Scientist: How does a binder cover a surface where exposed aromatic rings sit among charged side chains? The rings favour burial, while the charges need water or a partner. That is the problem at this site on a DNA alkylation repair enzyme from Lactobacillales.

The target sequence is: MDQLFATLSDFYQRPEREYQYAAIDLAVRNVRRFEFTDLQRTRPYLGVKQWWDSIDAWAKLYREYLKRHPDDFDRVAALFAGNDDFWLRRISLTLQLGFKERTKTDFLTHVIETDLQTDEFFIQKAIGWALRDYSKTNPQWVAAFIATHSLSKLAVREGSKYL

The starting minibinder, 92 residues long, is: NNIDDDEERKMLEKILEELFKEFKELRKIMRKYIFDEDPDDIYKVHKIFRKAFALLVLVLFFGDEGALKELLEAYEEFLKAFKKLKKKYEKN

Structure prediction before any mutation:
């Protein structure tokens, strides 16, 4: 683990974004060795050199951890909660991709309602992505959610693709 | 750690240079078309790129010779996928 975090530190100082992707992808490759304290050590990197490609790569680390440690959901979600940084809110929005019937719909509702009309493309796209993904499991819930919320046009378009 | 075979190291450094070059082109496509209605093929090629680059890091920076075959396969997969993506957005 210490070698992994040394690599993260080194690669995040490099100007080429490829190194940041590589460091994150190496962390994901080693997620089976992670404990919650290791996730806490990754948190400072989420505020640095942000773009959709690295943020989504980080989100995958937390999703893969939660698939192996489902009882840690609240602790992990708390890492991103109540944040002014919309990139961290994008992690919250995409945290449950692929969770299917394990999806905590009360949490999904909360994070979408927080950003319902936020004027940020990457947030509205993430809302749509989360709804589209969950619609593969529970299309009735997603249809009802869209019908009862004033979602952006982008979020509706993306979220209803499989309805 | 370091690769002992000079020819292998030179090949890997050349792959590194090509991946930097190809990624610059991929970023131009991503910047122009990522806001389109259906950029899924862009996301797919980006993911294949990241796999190839991470494997290169394992072999070149960490001496993981066991990853060499997977690296070469991922690199070829990226080149094929990116060639198709470039044709789609060239329109020629």
């Amino acid at each position: 683990m210490d070698q992994l975090f040394a690599t993260l530190s080194d690669f995040y100082q490099r100007p080429e974004r490829e190194y940041q992707y590589a460091a994150i992808d190496l962390a994901v490759r080693n997620v089976r060795r992670f404990e919650f304290t290791d996730l806490q050590r990754t948190r400072p990197y989420l505020g640095v050199k942000q773009w959709w490609d690295s943020i989504d790569a980080w989100a995958k680390l937390y999703r893969e951890y939660l698939k192996r440690h489902p009882d840690d959901f609240d602790r992990v979600a708390a890492l991103f909660a109540g944040n002014d940084d919309f990139w961290l809110r994008r992690i919250s929005l995409t945290l449950q991709l692929g969770f299917k019937e394990r999806t905590k719909t009360d949490f999904l509702t909360h994070v979408i309602e927080t950003d319902l009309q936020t004027d940020e493309f990457f947030i509205q796209k993430a809302i749509g992505w989360a709804l589209r993904d969950y619609s593969k499991t529970n299309p009735q819930w997603v249809a009802a959610f869209i019908a009862t919320h004033s979602l952006s046009k982008l979020a509706v378009r993306e979220g209803s693709k499989y309805l | 750690n370091n690769i002992d075979d000079d020819e292998e190291r030179k090949m890997l450094e050349k792959i590194l240079e090509e991946l930097f070059k190809e990624f610059k082109e991929l970023r131009k496509i991503m910047r122009k078309y990522i806001f389109d209605e259906d950029p899924d093929d862009i996301y797919k090629v980006h993911k294949i790129f990241r796999k190839a680059f991470a494997l290169l890091v394992l072999v070149l920076f960490f001496g993981d010779e066991g990853a060499l075959k997977e690296l070469l396969e991922a690199y070829e997969e990226f080149l094929k996928a990116f060639k198709k993506l470039k044709k789609k957005y060239e329109k020629n």

Colleague: Every structure here, and every gain, loss or tie in binding, is computed rather than measured. Each candidate makes swaps in the parent sequence, meaning the best binder so far, and is compared with it.

Scientist: Binder Ile34, in a loop, rests against target Trp52. Is p.Ile34Met favourable or unfavourable?

Colleague: Neither; it is predicted to be neutral, so Ile34 stays. Methionine keeps target Trp52 and also reaches Phe122, apparently without benefit.

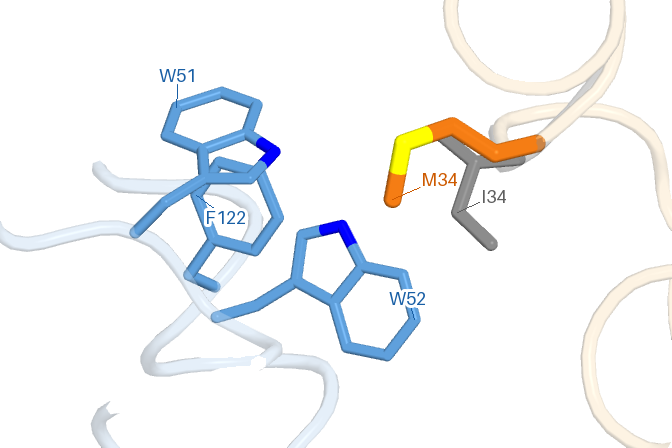
The p.Ile34Met swap beside target Trp51, Trp52 and Phe122, with the old side chain gray, the new one orange and target residues blue. These views use one predicted model apiece and draw its polar contacts as dashes; the text follows the consensus of the predictions, so the two can differ.

Scientist: Binder Val57, on helix 2, touches target Phe11. With p.Val57Leu alone, would binding remain the same?

Colleague: No, predicted binding falls sharply. Leucine touches target Tyr19 as well as Phe11, but its extra bulk may fit poorly there.

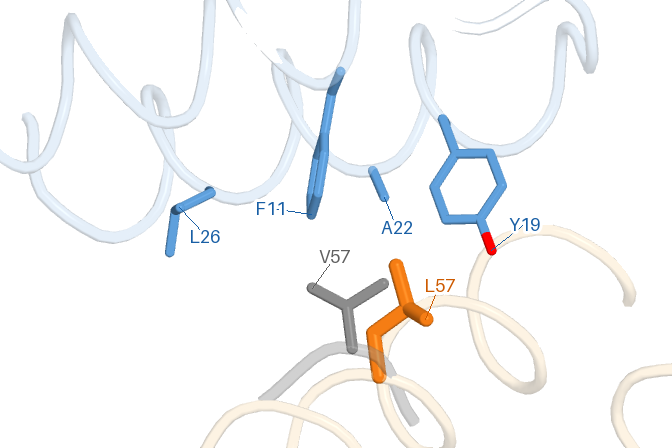
The p.Val57Leu swap beside target Phe11, Tyr19, Ala22 and Leu26.

Scientist: Binder Phe53, on helix 2, lies against target Glu18, Tyr19 and Ala22. What's the likely effect of p.Phe53Leu?

Colleague: A predicted loss in binding. Leucine gives up target Tyr19, although binder Phe62 gains target Leu26. The broad ring probably covers this patch better.

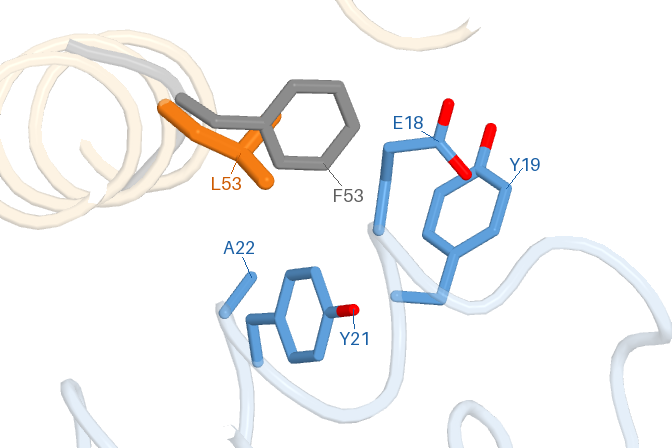
The p.Phe53Leu swap beside target Glu18, Tyr19, Tyr21 and Ala22.

Scientist: Back to binder Val57, against target Phe11. Sort p.Val57Ala: stronger binder, weaker binder or no change?

Colleague: Weaker, by prediction. Alanine still meets target Phe11 but presumably fills less space. With leucine also losing, valine's size seems well matched.

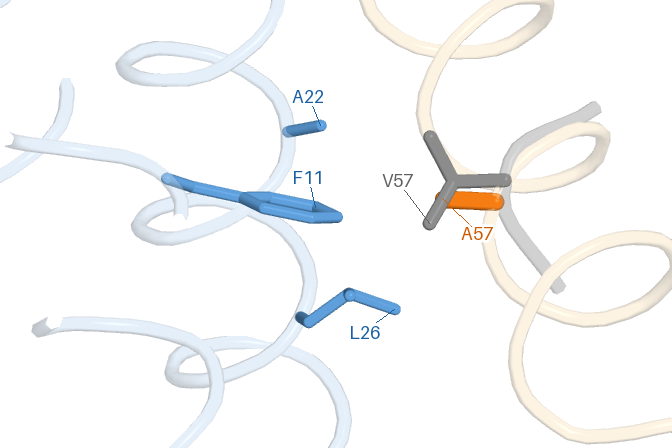
The p.Val57Ala swap beside target Phe11, Ala22 and Leu26.

Scientist: Binder Leu19, on helix 1, grazes target Glu18, while binder Phe49, on helix 2, presses against it. Is p.Leu19Tyr+p.Phe49Glu an improvement?

Colleague: No, a predicted regression. Binder Tyr19 makes no lasting contact. Binder Glu49 hydrogen-bonds to target Tyr21 but sits near target Glu18. That repulsion may outweigh a new salt bridge from binder Arg27 to target Asp53, though neither swap is isolated.

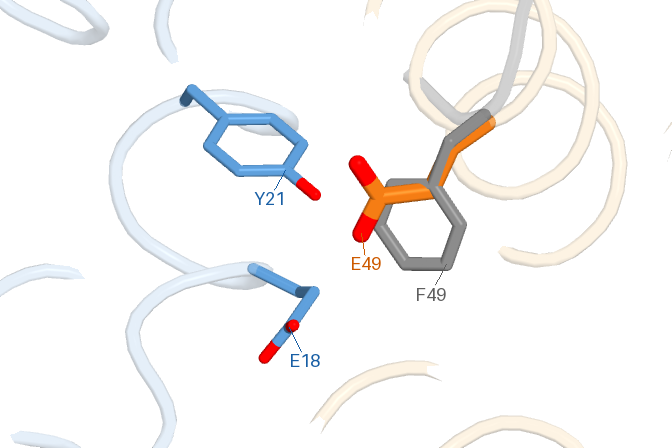
The p.Phe49Glu swap beside target Glu18 and Tyr21.

Scientist: Binder Phe20, on helix 1, contacts target Glu16, Glu18 and Tyr19. Suppose I claim p.Phe20Ile binds better. Do you agree?

Colleague: I agree, it is predicted to bind better and becomes the parent sequence. Isoleucine keeps only target Glu18, while binder Arg27 gains target Arg17. Perhaps a smaller side chain lets the helix settle more comfortably.

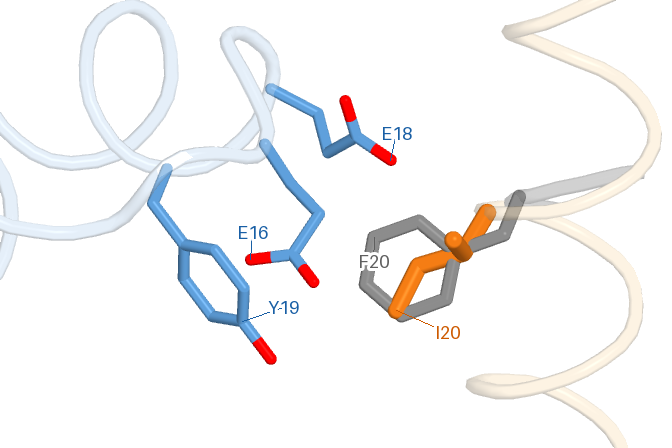
The p.Phe20Ile swap beside target Glu16, Glu18 and Tyr19.

Scientist: Binder Ile20 meets target Glu18. In the binder's loop, Ile34 meets target Trp52, and Phe35 meets target Phe121 and Phe122. Is p.Ile20Val+p.Ile34Met+p.Phe35Val favourable or unfavourable?

Colleague: Strongly unfavourable in the prediction. Methionine retains target Trp52, but binder Val20 only skims target Glu16 and Glu18, and binder Val35 hardly reaches target Phe121. Since methionine alone looks neutral, the shortened side chains are the likelier cause.

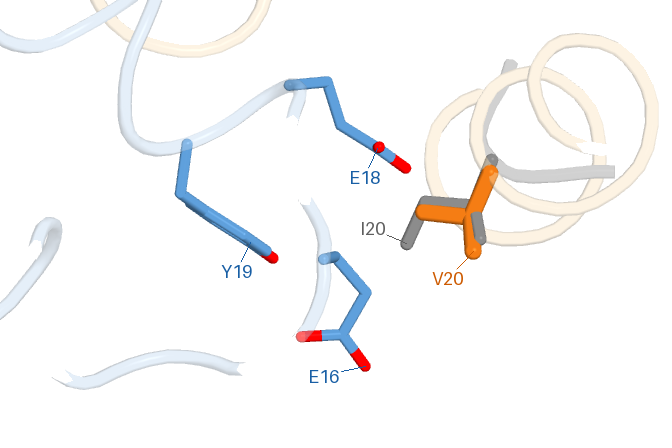
The p.Ile20Val swap beside target Glu16, Glu18 and Tyr19.

Scientist: Binder Arg31, on helix 1, has no regular target partner, while binder Phe35 has target Phe121 and Phe122. Would p.Arg31Lys+p.Phe35Glu leave binding the same?

Colleague: No, predicted binding increases, and both swaps carry forward. Binder Glu35 keeps target Phe121, and binder Lys31, Met30 and Ile34 all gain target Trp51. Binder His46 adds a hydrogen bond to target Tyr21, though binder Arg27 leaves target Arg17. Covering the tryptophan may explain the gain, but the credit belongs to the pair.

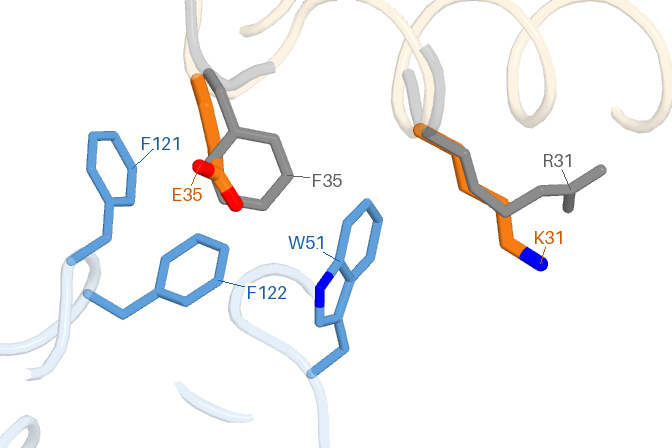
The p.Arg31Lys+p.Phe35Glu swaps beside target Trp51, Phe121 and Phe122.

Scientist: Binder Glu35 touches target Phe121, and binder Phe53 covers target Glu18, Tyr19 and Ala22. What is p.Glu35Tyr+p.Phe53Arg likely to do?

Colleague: A large loss is predicted. No reliable bound arrangement emerges, so there are no contacts to interpret. Burying a charge in place of binder Phe53 is a plausible cause, though the tyrosine could contribute.

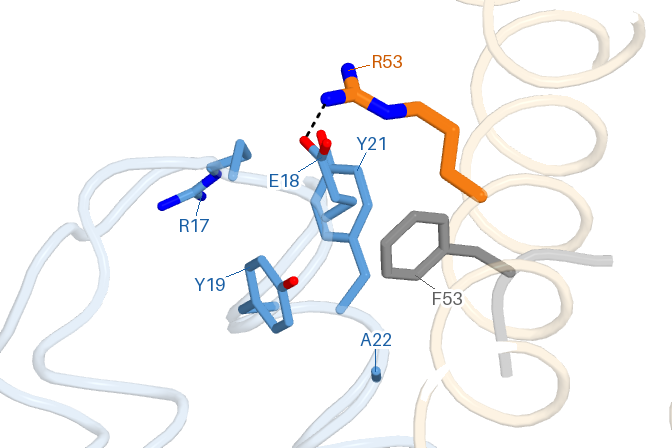
The p.Phe53Arg swap with target Arg17, Glu18, Tyr19, Tyr21 and Ala22.

Scientist: Binder Phe49 now leans on target Glu18 and Tyr21. Where does p.Phe49His belong: stronger, weaker or unchanged?

Colleague: Weaker, as modelled. Histidine keeps target Glu18 and hydrogen-bonds to target Tyr21, but binder His46 loses its bond to that tyrosine, and binder Glu37 loses a salt bridge with target Arg157. As with glutamate here, a polar bond seems a poor substitute for nonpolar packing.

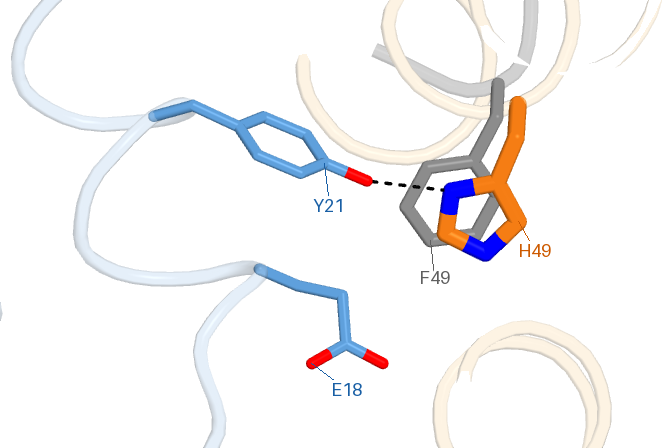
The p.Phe49His swap beside target Glu18 and Tyr21.

Scientist: Binder Phe23, on helix 1, touches target Glu18 and Tyr21; binder Ile34 touches target Trp51 and Trp52; binder Phe61, on helix 2, touches target Phe11 and Tyr19. Does p.Phe23Ile+p.Ile34Val+p.Phe61Tyr improve binding?

Colleague: No, it is a large predicted regression. Binder Ile23 merely brushes target Glu18, binder Val34 loses target Trp51, and binder Tyr61 hydrogen-bonds to target Tyr19 but leaves Phe11. The combined loss of packing probably outweighs binder Arg27's new contacts with target Arg17, Glu18 and Tyr21.

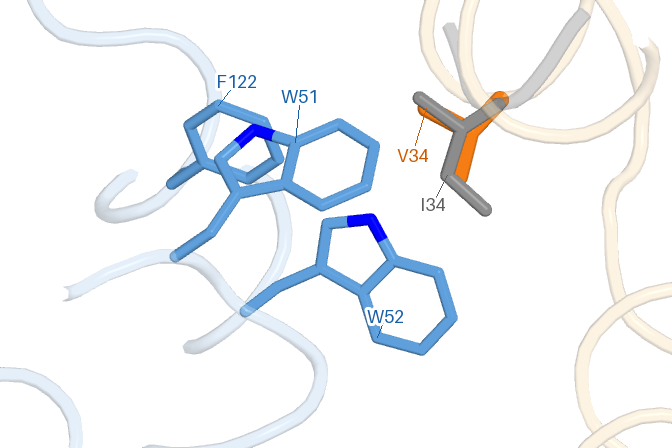
The p.Ile34Val swap beside target Trp51, Trp52 and Phe122.

Scientist: Binder Ala54, on helix 2, scarcely reaches target Ala22 and Asp25. The claim is that p.Ala54Leu binds better. Agree or disagree?

Colleague: Agree; computed binding improves, and this becomes the parent sequence. Leucine settles against target Asp25 and Leu26, probably filling space that alanine leaves empty. Binder Ile20 also gains target Glu16, and binder Arg27 regains target Arg17.

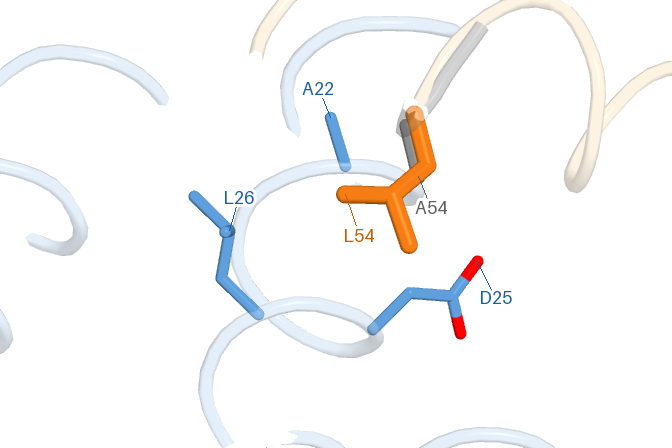
The p.Ala54Leu swap beside target Ala22, Asp25 and Leu26.

Scientist: Binder Asp38, in the loop, and Leu56, on helix 2, make no persistent target contact. Is p.Asp38Gly+p.Leu56Ser favourable or unfavourable?

Colleague: Unfavourable, by prediction. Neither replacement engages the target. Binder Phe61 gains target Arg14 and binder Ile20 loses target Glu16, which explains little. The swaps might loosen the binder's own fold.

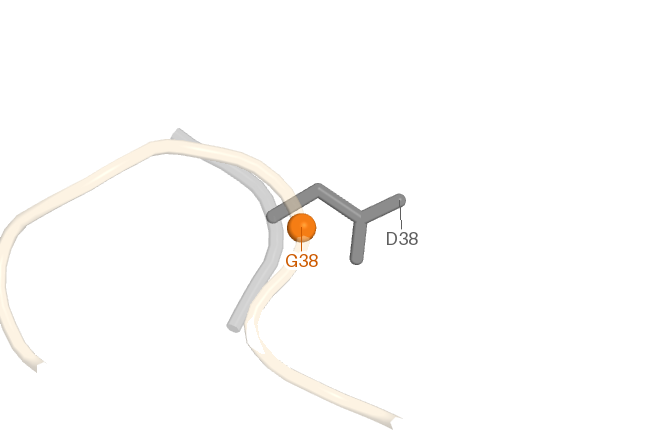
The p.Asp38Gly swap, with no target residue near enough to draw.

Scientist: Binder Glu76, on helix 3, also lacks a target partner. With p.Asp38Gly+p.Glu76Lys, would binding stay the same?

Colleague: No, it is expected to decrease. Neither new residue engages the target, yet binder Met30 and Lys31 lose target Trp51, and binder His46 loses its bond to target Tyr21, while binder Glu37 gains target Lys125. Both candidates with this glycine lose, hinting at excess loop flexibility, but it is never tested alone.

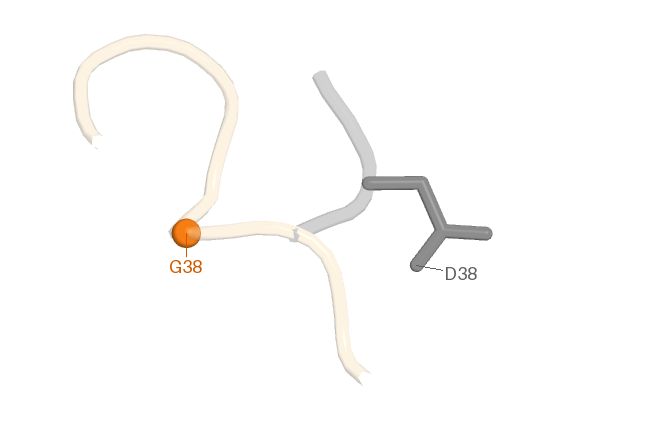
The p.Asp38Gly swap, with the old binder overlaid on the new pose and no target residue near enough to draw.

Scientist: Binder Phe23 now contacts target Arg17, Glu18 and Tyr21. Binder Leu26, on helix 1, has no stable contact, and binder Phe61 meets target Phe11 and Tyr19. What's the likely effect of p.Phe23Gly+p.Leu26Lys+p.Phe61Ile?

Colleague: A predicted gain, and all three carry forward. Binder Gly23 grazes target Glu18, binder Lys26 grazes target Tyr21, and binder Ile61 keeps target Phe11. Binder Arg27 forms a salt bridge with target Glu18 and escapes close repulsion from target Arg17. Binder Ile42 gains target Trp52, binder Ile20 loses target Glu18, and binder His46 shifts its hydrogen bond from target Tyr21 to the backbone of target Asp53. Removing bulk may permit better charge pairing, though no single swap can be credited.

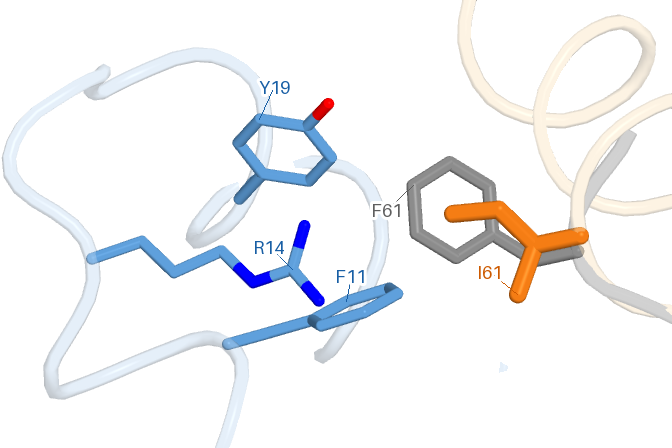
The p.Phe61Ile swap beside target Phe11, Arg14 and Tyr19.

Scientist: On helix 1, binder Leu16 and Leu19 skim target Tyr19 and Glu18, respectively. On helix 2, binder Arg50 lies across target Tyr21, Asp25 and Ala57, forming a salt bridge with the aspartate. Is p.Leu16Phe+p.Leu19Lys+p.Arg50Ser stronger, weaker or unchanged?

Colleague: Weaker in the prediction. Binder Phe16 remains marginal and Lys19 finds no steady partner. Binder Ser50 touches target Tyr21 and hydrogen-bonds to target Asp25. Losing the salt bridge, plus some packing around target Trp51 and Asp53, probably outweighs new backbone hydrogen bonds to target Lys125, though the swaps' effects cannot be separated.

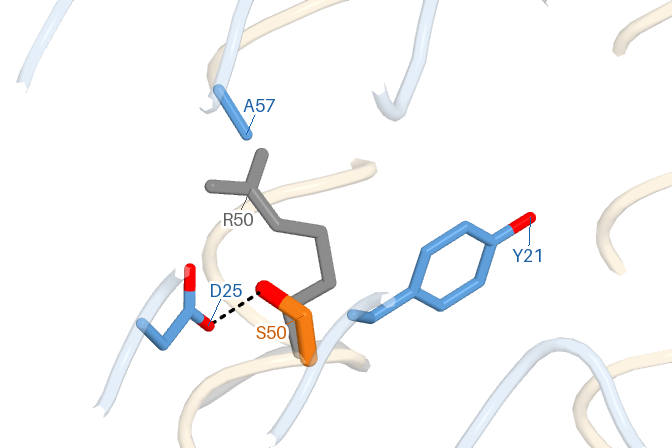
The p.Arg50Ser swap beside target Tyr21, Asp25 and Ala57.

Scientist: Binder Lys32, on helix 1, has no sustained target contact. Is p.Lys32Glu an improvement?

Colleague: No; predicted binding is neither better nor worse, so Lys32 stays. Glutamate also finds no partner, which probably explains why reversing the charge matters little.

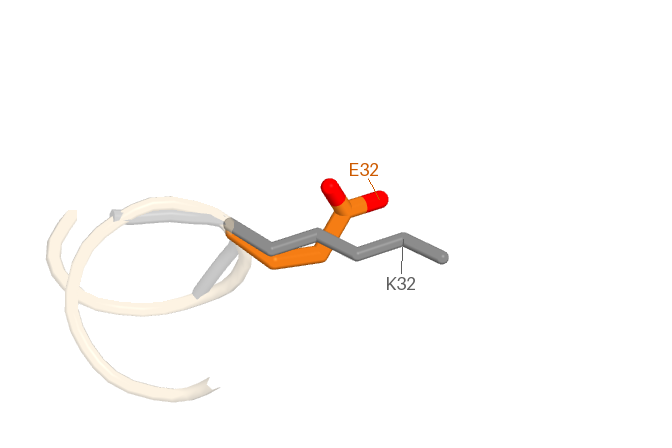
The p.Lys32Glu swap, with no target residue near enough to draw.

Scientist: Which design comes out best overall?

Colleague: The one carrying p.Phe20Ile+p.Phe23Gly+p.Leu26Lys+p.Arg31Lys+p.Phe35Glu+p.Ala54Leu+p.Phe61Ile. It is predicted to bind far better than the start, with a confidently modelled interface.

Its sequence is: NNIDDDEERKMLEKILEELIKEGKEKRKIMKKYIEDEDPDDIYKVHKIFRKAFLLLVLVLIFGDEGALKELLEAYEEFLKAFKKLKKKYEKN

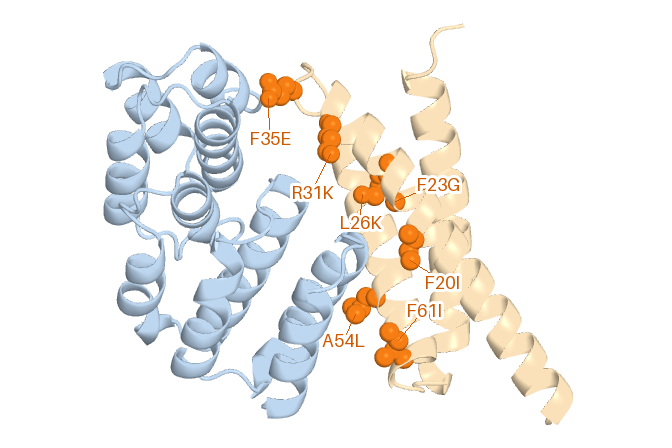
The final complex, with the target pale blue, the binder pale orange and side chains that differ from the start as orange spheres.

Scientist: So what does this target want from a binder?

Colleague: The predictions favour closely fitted nonpolar side chains along binder helix 2: phenylalanines at 49 and 53 around target Glu18, leucine at 54 against target Asp25 and Leu26, and valine at 57 against target Phe11. They also appear to favour covering target Trp51 and Trp52 with binder Met30, Lys31, Ile34, Ile42, Tyr43 and His46, and pairing binder Arg27 and Arg50 with target Glu18 and Asp25, respectively.

More bulk is not always preferred. Binder position 20 does better with isoleucine, and the rings at 23, 35 and 61 can go in certain combinations. The predictions argue against resizing binder Val57, shrinking Phe53 or making position 49 polar. More tentatively, since the evidence comes from combined swaps, they disfavour a charge at binder position 53, glycine at 38 and giving up the arginine at 50.